Q: Which surface of the target does this antibody Fv cover?

A: The target is a GIY-YIG nuclease family protein from unclassified Nitrospirota. The Fv covers a loop and short helix near the start of the sequence, plus a second helix leading through a loop into a strand. All structures are computed, and changes in binding reflect how a prediction model scores each variant's interface, not measurements.

Q: Here is the target: MSGPYNLKYIHLFVTEVSPGGYILSRNGRMADRVGRADHNLADDLHREAAQGKYRYFWFEYTPSAAAAYGLECAWYHRYHPTDNPEHPSGPLGTESACPVKGCQVVTVLQPRG

And the starting design, numbered sequentially along each chain: VH: EVQLEQSGAELMKPGASVKISCKATGYTFTYYYMEWIKQRPGHSLEWIGEIVTKSGTAYYNEKVKGKVTFTADASSNTAYMQLSSLTSEDSAVYYCARPGKRGAYWGQGTTLTVSS VL: DIELTQSPATLSVTPGDSVSLSCRASQSIDKFLHWYQQKSHESPRLLIKYATTSVSGIPSRFSGSGSGTDFTLSINSVETEDFGVYFCQQISSDYDTFGGGTKLDIK

Computed backbone of the complex, before any changes:
């Protein structure tokens, strides 16, 4: 896990087009929100930064969207982030189970509308 | 090519207000924060604060609290800094700057002179 | 508040000399420090990011070292174009602040 960094510096630190997980923080010490990118971590971080709700981030690249979901779940359970009231949902069009031991959340396939 | 073009020099009286503009070209304006930096003659650079250009959320140096207001207009790709209740201590060159991969990109500076 | 103290305030050197400029932080800022060069009547130019990483297009004679509280910008074999003022900037999680600057003058 790389960070903390100020969200104004995404372009300096997130240089690879890759899936991954991220943690957002208002103060650079507490995990206020966790999330993931299924395709390009920089794009998702820019969308988060543009909302102006958080100032800092941590990130980690993953080899796939499924691995990014696993990382997002792990951080959700570890840090109990106040701004994530519900368990993360897996990538659309997949059947995904939270990989954290003792968690029984399963994201089921949803019909495309 | 990234360019930040600031509004021209200002000569102001004490107690007035002034608004300095910074027009951005060559990149997606809302993807980057805009920073503002003050430099008095013969002094170092002083970070004034930054704005999230899409949302308008701003962060200020505590030393300028109540003096400065940042705004941004995504439709014109322009960031603004307003200074109020001007005093001679506000006389300085003011820069806008945008973070980036190859370091920050800086505007050319706007000279503000506050004189009775 | 994090304060940055640069020393010396002025260095007078002859082209070809090698110099070291110091920046000291009042508390640890890890590697979150930038170095800038500012020539007369110009906006600042970033030389070194994150204490040690050279910016693309900057001459190799510029290098940065240090972490925590003590940081150094080194210029090997100063050229006439290098004269000007050098600033450090901390970019830690709270505020960005700049040091007072070191003026590099021709002797």
């Amino acid at each position: 896990m790389s960070g903390p960094y100020n969200l104004k510096y995404i372009h300096l630190f997130v240089t690879e087009v890759s899936p991954g997980g991220y943690i957002l923080s208002r103060n650079g010490r507490m995990a206020d929100r966790v999330g993931r990118a299924d395709h390009n971590l920089a794009d998702d971080l820019h969308r988060e930064a543009a909302q102006g709700k958080y100032r800092y981030f941590w990130f980690e690249y993953t080899p796939s969207a499924a691995a990014a979901y696993g990382l997002e779940c792990a951080w959700y359970h570890r840090y109990h982030p106040t701004d994530n009231p519900e368990h993360p949902s897996g990538p659309l069009g997949t059947e995904s189970a939270c990989p954290v031991k003792g968690c029984q959340v399963v994201t089921v396939l949803q019909p495309r509308g | 090519e990234v360019q930040l073009e600031q509004s021209g020099a200002e000569l102001m009286k004490p107690g007035a207000s002034v608004k300095i503009s910074c027009k951005a070209t060559g990149y997606t304006f809302t993807y980057y924060y805009m920073e503002w930096i003050k430099q008095r003659p013969g002094h170092s650079l002083e970070w004034i604060g930054e704005i999230v250009t899409k949302s308008g959320t701003a962060y200020y140096n505590e030393k300028v609290k109540g003096k400065v207001t940042f705004t941004a207009d995504a439709s014109s790709n322009t960031a603004y800094m307003q200074l109020s209740s001007l005093t001679s201590e506000d006389s300085a060159v003011y820069y806008c700057a945008r973070p980036g991969k190859r370091g920050a990109y800086w505007g050319q500076g706007t000279t503000l002179t506050v004189s009775s | 508040d994090i304060e940055l103290t640069q020393s010396p305030a002025t260095l007078s050197v002859t082209p070809g000399d090698s110099v070291s400029l110091s920046c000291r932080a009042s508390q640890s800022i890890d590697k979150f420090l930038h170095w800038y060069q500012q020539k007369s009547h110009e906006s600042p130019r970033l030389l070194i990011k994150y204490a040690t990483t050279s910016v693309s297009g900057i001459p190799s004679r510029f290098s940065g070292s240090g972490s925590g509280t003590d940081f150094t910008l080194s210029i090997n074999s100063v050229e006439t174009e290098d004269f000007g003022v050098y600033f450090c900037q901390q970019i830690s999680s709270d505020y960005d602040t700049f040091g007072g600057g070191t003026k590099l003058d021709i002797k």

Heavy-chain Ser55 rests against target Gln51. What does S55T do?

A: It ranks far lower than the start, and no reliable bound structure emerges. Threonine adds only a methyl group, so space here may be tight.

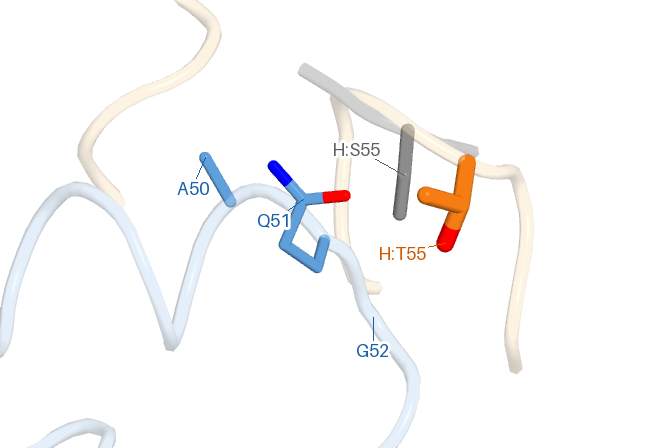
Heavy-chain S55T near target Ala50, Gln51 and Gly52, with the old side chain gray, the new one orange and target residues blue. Dashes in these pictures mark polar contacts in a single prediction; a bond that most other predictions lack is treated as absent in the text.

Q: Heavy-chain Tyr31 makes a backbone hydrogen bond with target His46, and heavy-chain Thr57 touches target Gly52 and hydrogen-bonds to its backbone. What about Y31L/T57A?

A: The ranking is about level, so the start remains the current lead. Leu31 packs against His46 and Ala57 against Gly52. Both hydrogen bonds go, but heavy-chain Tyr59 now bonds to Gly52's backbone and heavy-chain Tyr33 reaches target Ala49, perhaps compensating.

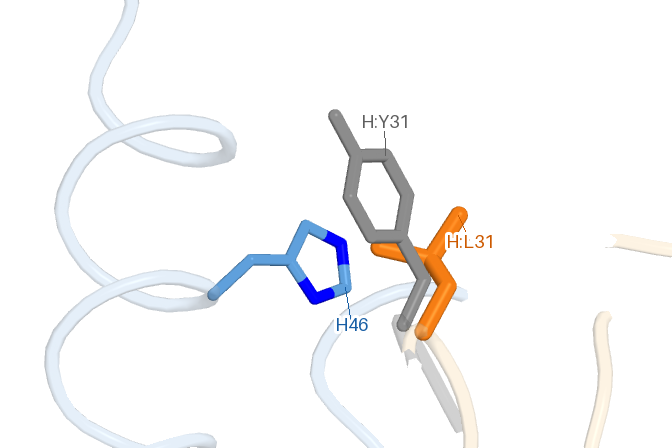
Heavy-chain Y31L beside target His46.

Q: Heavy-chain Glu50 forms salt bridges with target Lys8 and Arg55. How does E50F fare?

A: It is predicted to weaken binding greatly, leaving the placement uncertain. A bulky, uncharged ring probably makes a poor partner for two positive side chains.

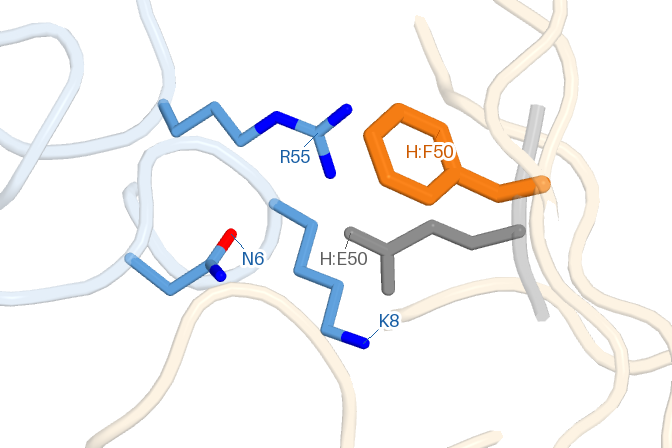
Heavy-chain E50F with target Asn6, Lys8 and Arg55.

Q: And heavy-chain Y33R/S55L? Tyr33 lies against target Leu7 and Lys8, and Ser55 against Gln51.

A: The design is far inferior by the score, with no dependable docking. Arginine may repel Lys8 and leucine may crowd Gln51, but their effects cannot be separated.

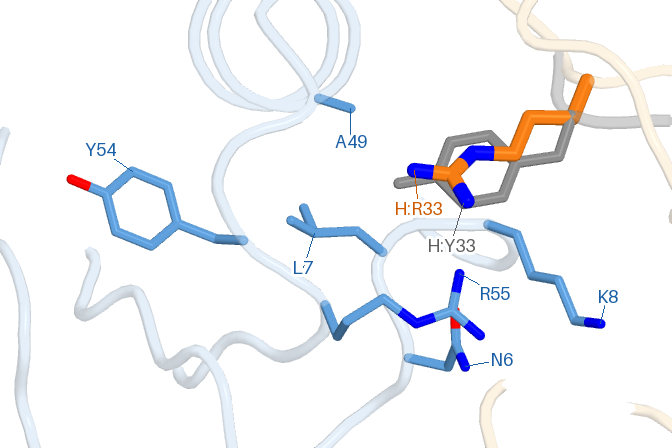
Heavy-chain Y33R with target Asn6, Leu7, Lys8, Ala49, Tyr54 and Arg55.

Q: Light-chain Tyr50 contacts target Leu12 and Phe13. Suppose light-chain Y50W accompanies heavy-chain S55I, beside Gln51?

A: The modelled interaction gets much weaker, and the model cannot settle on a complex. Isoleucine branches like threonine and could be enough to explain this, so tryptophan's effect is unknown.

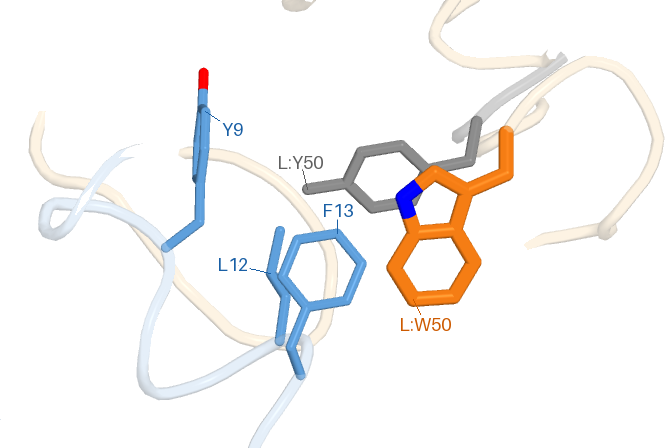
Light-chain Y50W, overlaid on the earlier design's pose, with target Tyr9, Leu12 and Phe13.

Q: Heavy-chain Gly100 only grazes target Leu12. What happens with G100R?

A: It ranks lower, without a trustworthy bound arrangement. The contacts don't explain why, though the loop may need glycine's flexibility.

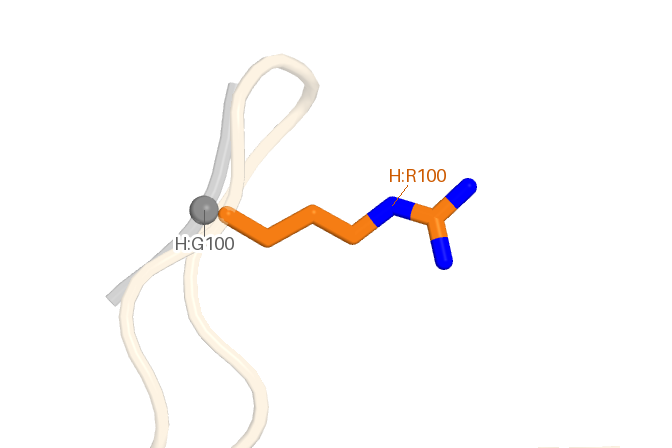
Heavy-chain G100R, with no target residue close enough to draw.

Q: In the heavy chain, Tyr33 touches target Leu7 and Lys8, Val52 touches Ala50 and Gly52, and Lys54 touches Ala50. What of Y33F/V52I/K54G?

A: Together they are predicted to diminish binding. Phe33 keeps both contacts, but Ile52 holds only Gly52 and Gly54 hardly reaches Ala50. Heavy-chain Tyr32 and Ser55 pick up target His46 and Gly52 respectively, yet thinner coverage of Ala50 may outweigh that.

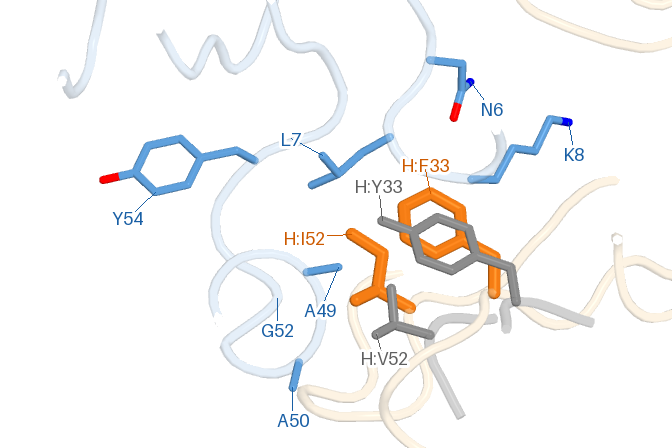
Heavy-chain Y33F and V52I with target Asn6, Leu7, Lys8, Ala49, Ala50, Gly52 and Tyr54.

Q: How about heavy-chain K54R/S55A with light-chain I91R? The old residues contact target Ala50, Gln51 and Tyr9, respectively.

A: That design ranks far lower and has no convincing placement. One possible cause is Arg91, which replaces a hydrophobic contact with positive charge near target Lys8, but no change is isolated.

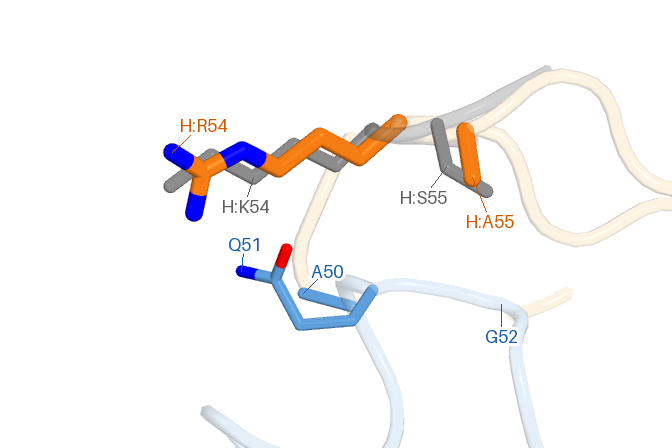
Heavy-chain S55A and K54R near target Ala50, Gln51 and Gly52.

Q: Light-chain Ser93 packs against target Tyr56 and shares a backbone hydrogen bond with it. What if light-chain S93K joins heavy-chain G100R, at the glycine skimming Leu12?

A: Predicted binding weakens sharply, and the docking is unresolved. The drop exceeds that of G100R alone, suggesting the long, charged lysine adds its own penalty.

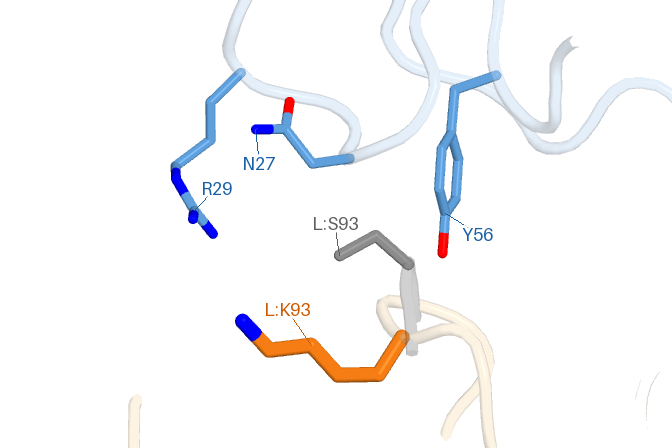
Light-chain S93K with target Asn27, Arg29 and Tyr56.

Q: Heavy-chain Ser55 meets target Gln51, heavy-chain Lys101 brushes His11 and Leu12, and light-chain Asp96 pairs with Lys8. What comes of heavy-chain S55A/K101P with light-chain D96E?

A: It is superior by the score and becomes the current lead. Ala55 keeps Gln51, Pro101 packs against His11, and Glu96 retains the salt bridge. Light-chain Ile91 and Ser93 gain backbone hydrogen bonds with target Tyr9, and light-chain Phe32 reaches Leu12.

Meanwhile, heavy-chain Tyr33 loses Leu7, and the salt bridges from heavy-chain Glu35 to Lys8 and Glu50 to Arg55 disappear. Proline may stiffen its loop and glutamate offers longer reach, but the credit belongs to the set.

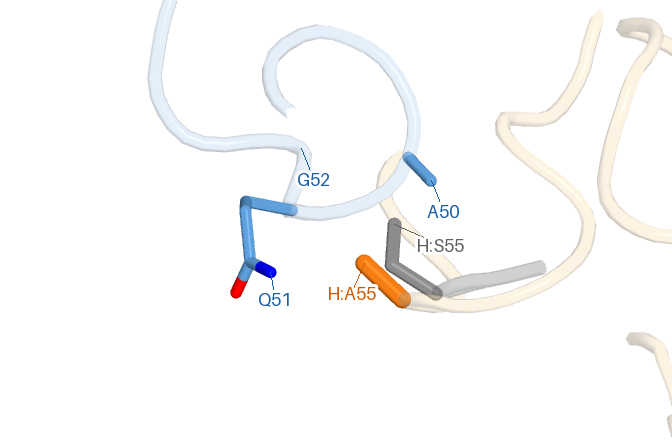
Heavy-chain S55A near target Ala50, Gln51 and Gly52.

Q: In this lead, heavy-chain Pro99 has no steady contact, while light-chain Ile91 touches target Leu12 and makes that backbone bond with Tyr9. What about heavy-chain P99R with light-chain I91L?

A: The pair is predicted to boost binding, and both changes carry forward. Arg99 lies against target His11, and Leu91 packs against Tyr9 in place of the earlier contacts. Either arginine's reach or leucine's shape could be responsible.

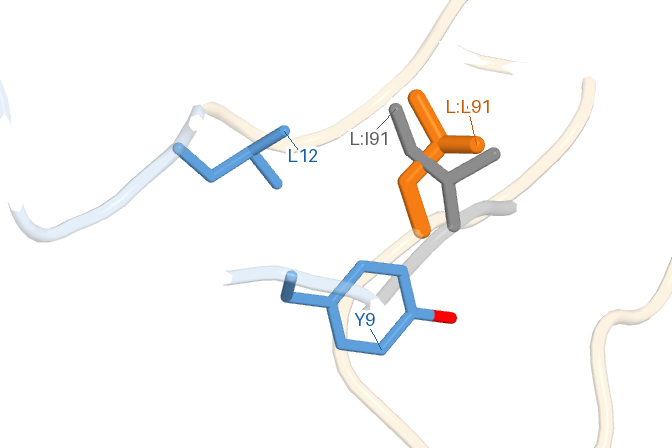
Light-chain I91L with target Tyr9 and Leu12.

Q: Heavy-chain Tyr33 still rests on target Lys8. How does Y33S compare?

A: It ranks far below the current lead. Ser33 makes no lasting contact, although heavy-chain Arg99 now touches Lys8 and light-chain Leu91 gains a backbone bond with Tyr9. An aromatic ring against the lysine's hydrocarbon stem appears hard to replace.

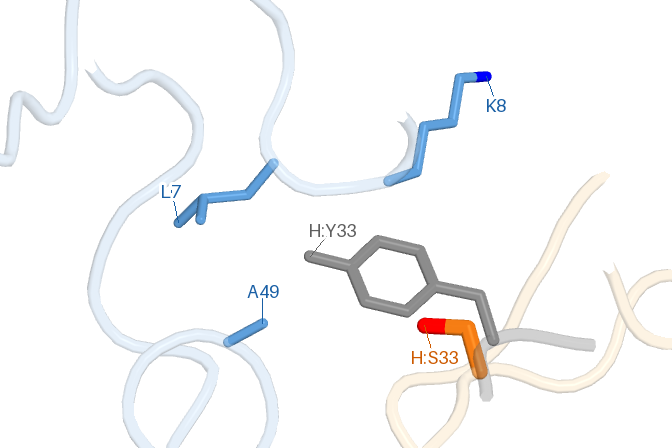
Heavy-chain Y33S with target Leu7, Lys8 and Ala49.

Q: Heavy-chain Thr28 has no consistent contact with the target. What does T28D do?

A: The modelled interaction gets stronger, making this the current lead. Asp28 makes no steady contact either, but heavy-chain Tyr31 gains a backbone hydrogen bond with target His46, Tyr32 packs against His46, and Tyr33 reaches Ala49. The effect seems indirect, perhaps through loop shape or attraction to a positively charged surface.

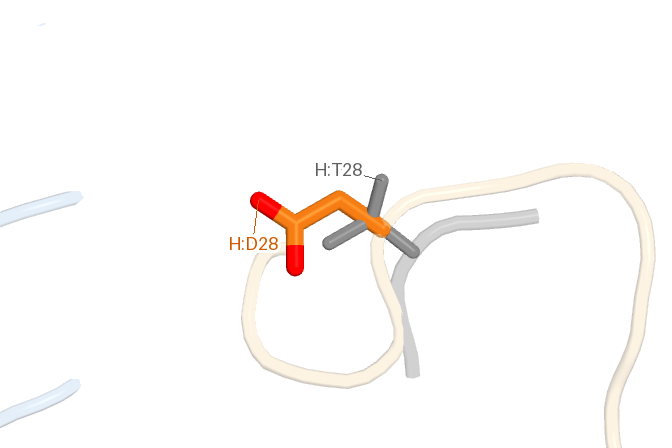
Heavy-chain T28D, with no target residue near enough to show.

Q: Heavy-chain Lys54 and Tyr59 contact target Ala50 and Arg55 respectively, and light-chain Phe32 covers Leu12 and Phe13. What about heavy-chain K54H/Y59F with light-chain F32S?

A: It is far inferior to the current lead by the score, with no credible complex. Losing the ring over that hydrophobic patch is a plausible cause, though the other changes may contribute.

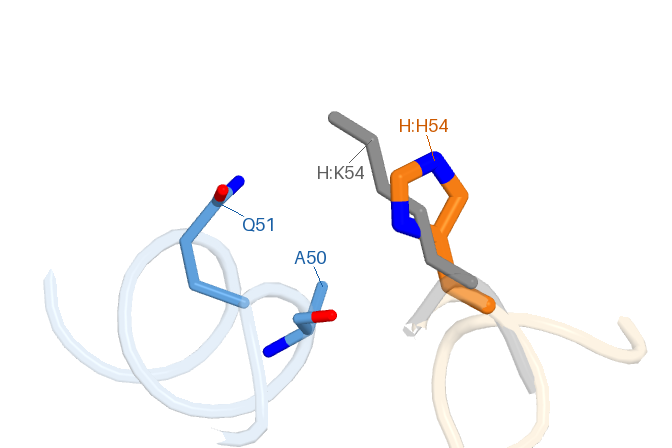
Heavy-chain K54H near target Ala50 and Gln51.

Q: And heavy-chain Y31Q/V52E/P101T? Tyr31 now hydrogen-bonds to target Asp43 and His46, Val52 sits against Ala50 and Gly52, and Pro101 against His11.

A: These are predicted to diminish binding greatly, and the model cannot place the Fv with confidence. Glutamate may be buried without a countercharge, while two packing rings are also removed.

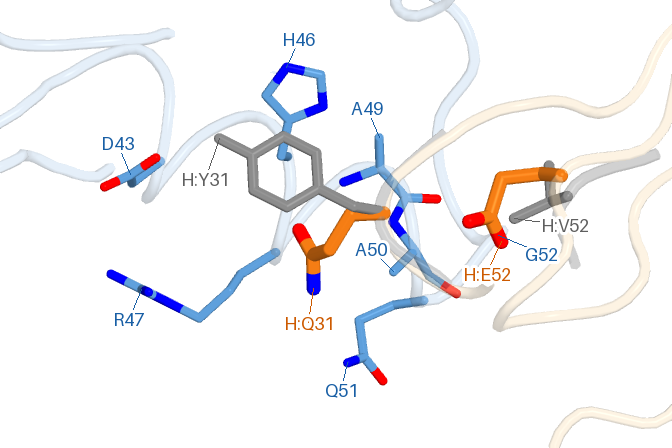
Heavy-chain Y31Q and V52E, overlaid on the earlier design's pose, with target Asp43, His46, Arg47, Ala49, Ala50, Gln51 and Gly52.

Q: Heavy-chain Lys54 touches target Ala50, while Ala55 touches Gln51 and bonds backbone to backbone with Ala50. How does heavy-chain K54N/A55D fare with light-chain F32G, at the ring over Leu12 and Phe13?

A: It ranks much lower, with an uncertain binding geometry. Crowding at heavy-chain position 55 and an uncovered hydrophobic patch would both fit earlier results.

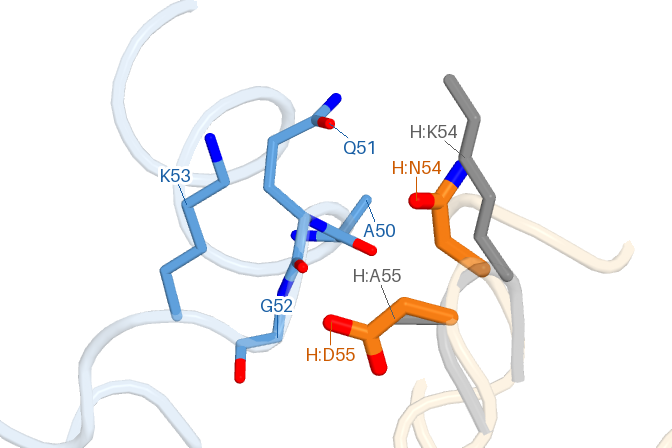
Heavy-chain A55D and K54N, overlaid on the earlier design's pose, with target Ala50, Gln51, Gly52 and Lys53.

Q: Which design comes out best overall?

A: The one carrying heavy-chain T28D/S55A/P99R/K101P and light-chain I91L/D96E. It ranks far higher than the start, and its interface is predicted with confidence.

Its sequence is: VH: EVQLEQSGAELMKPGASVKISCKATGYDFTYYYMEWIKQRPGHSLEWIGEIVTKAGTAYYNEKVKGKVTFTADASSNTAYMQLSSLTSEDSAVYYCARRGPRGAYWGQGTTLTVSS VL: DIELTQSPATLSVTPGDSVSLSCRASQSIDKFLHWYQQKSHESPRLLIKYATTSVSGIPSRFSGSGSGTDFTLSINSVETEDFGVYFCQQLSSDYETFGGGTKLDIK

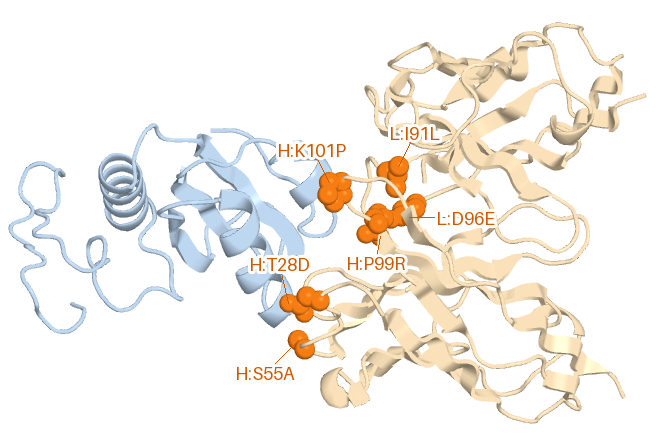
The final complex, with the target pale blue, the binder pale orange and side chains differing from the start as orange spheres.

Q: What does this target want from a binder?

A: The predictions favor acids and an aromatic ring around target Lys8: heavy-chain Glu50 and Tyr33, with light-chain Glu96. Target Tyr9, Leu12 and Phe13 take hydrophobic partners in light-chain Leu91, Phe32 and Tyr50, while heavy-chain Pro101 meets His11. Light-chain Ser93 and Asp94 add hydrogen bonds along the target's Asn6 to Tyr9 loop, with Asp94 also engaging Arg55 and Tyr56.

Heavy-chain Tyr31 and Tyr32 cover target His46, apparently helped by Asp28. Against target Ala50 to Gly52, the favored fit uses heavy-chain Val52, Lys54 and a small residue at 55.

The clearest things to avoid are in the heavy chain: branching at 55, losing the ring at 33, replacing the acid at 50 with a ring, and arginine at 100. Shrinking light-chain Phe32 also looks risky, though that evidence comes only from combined changes.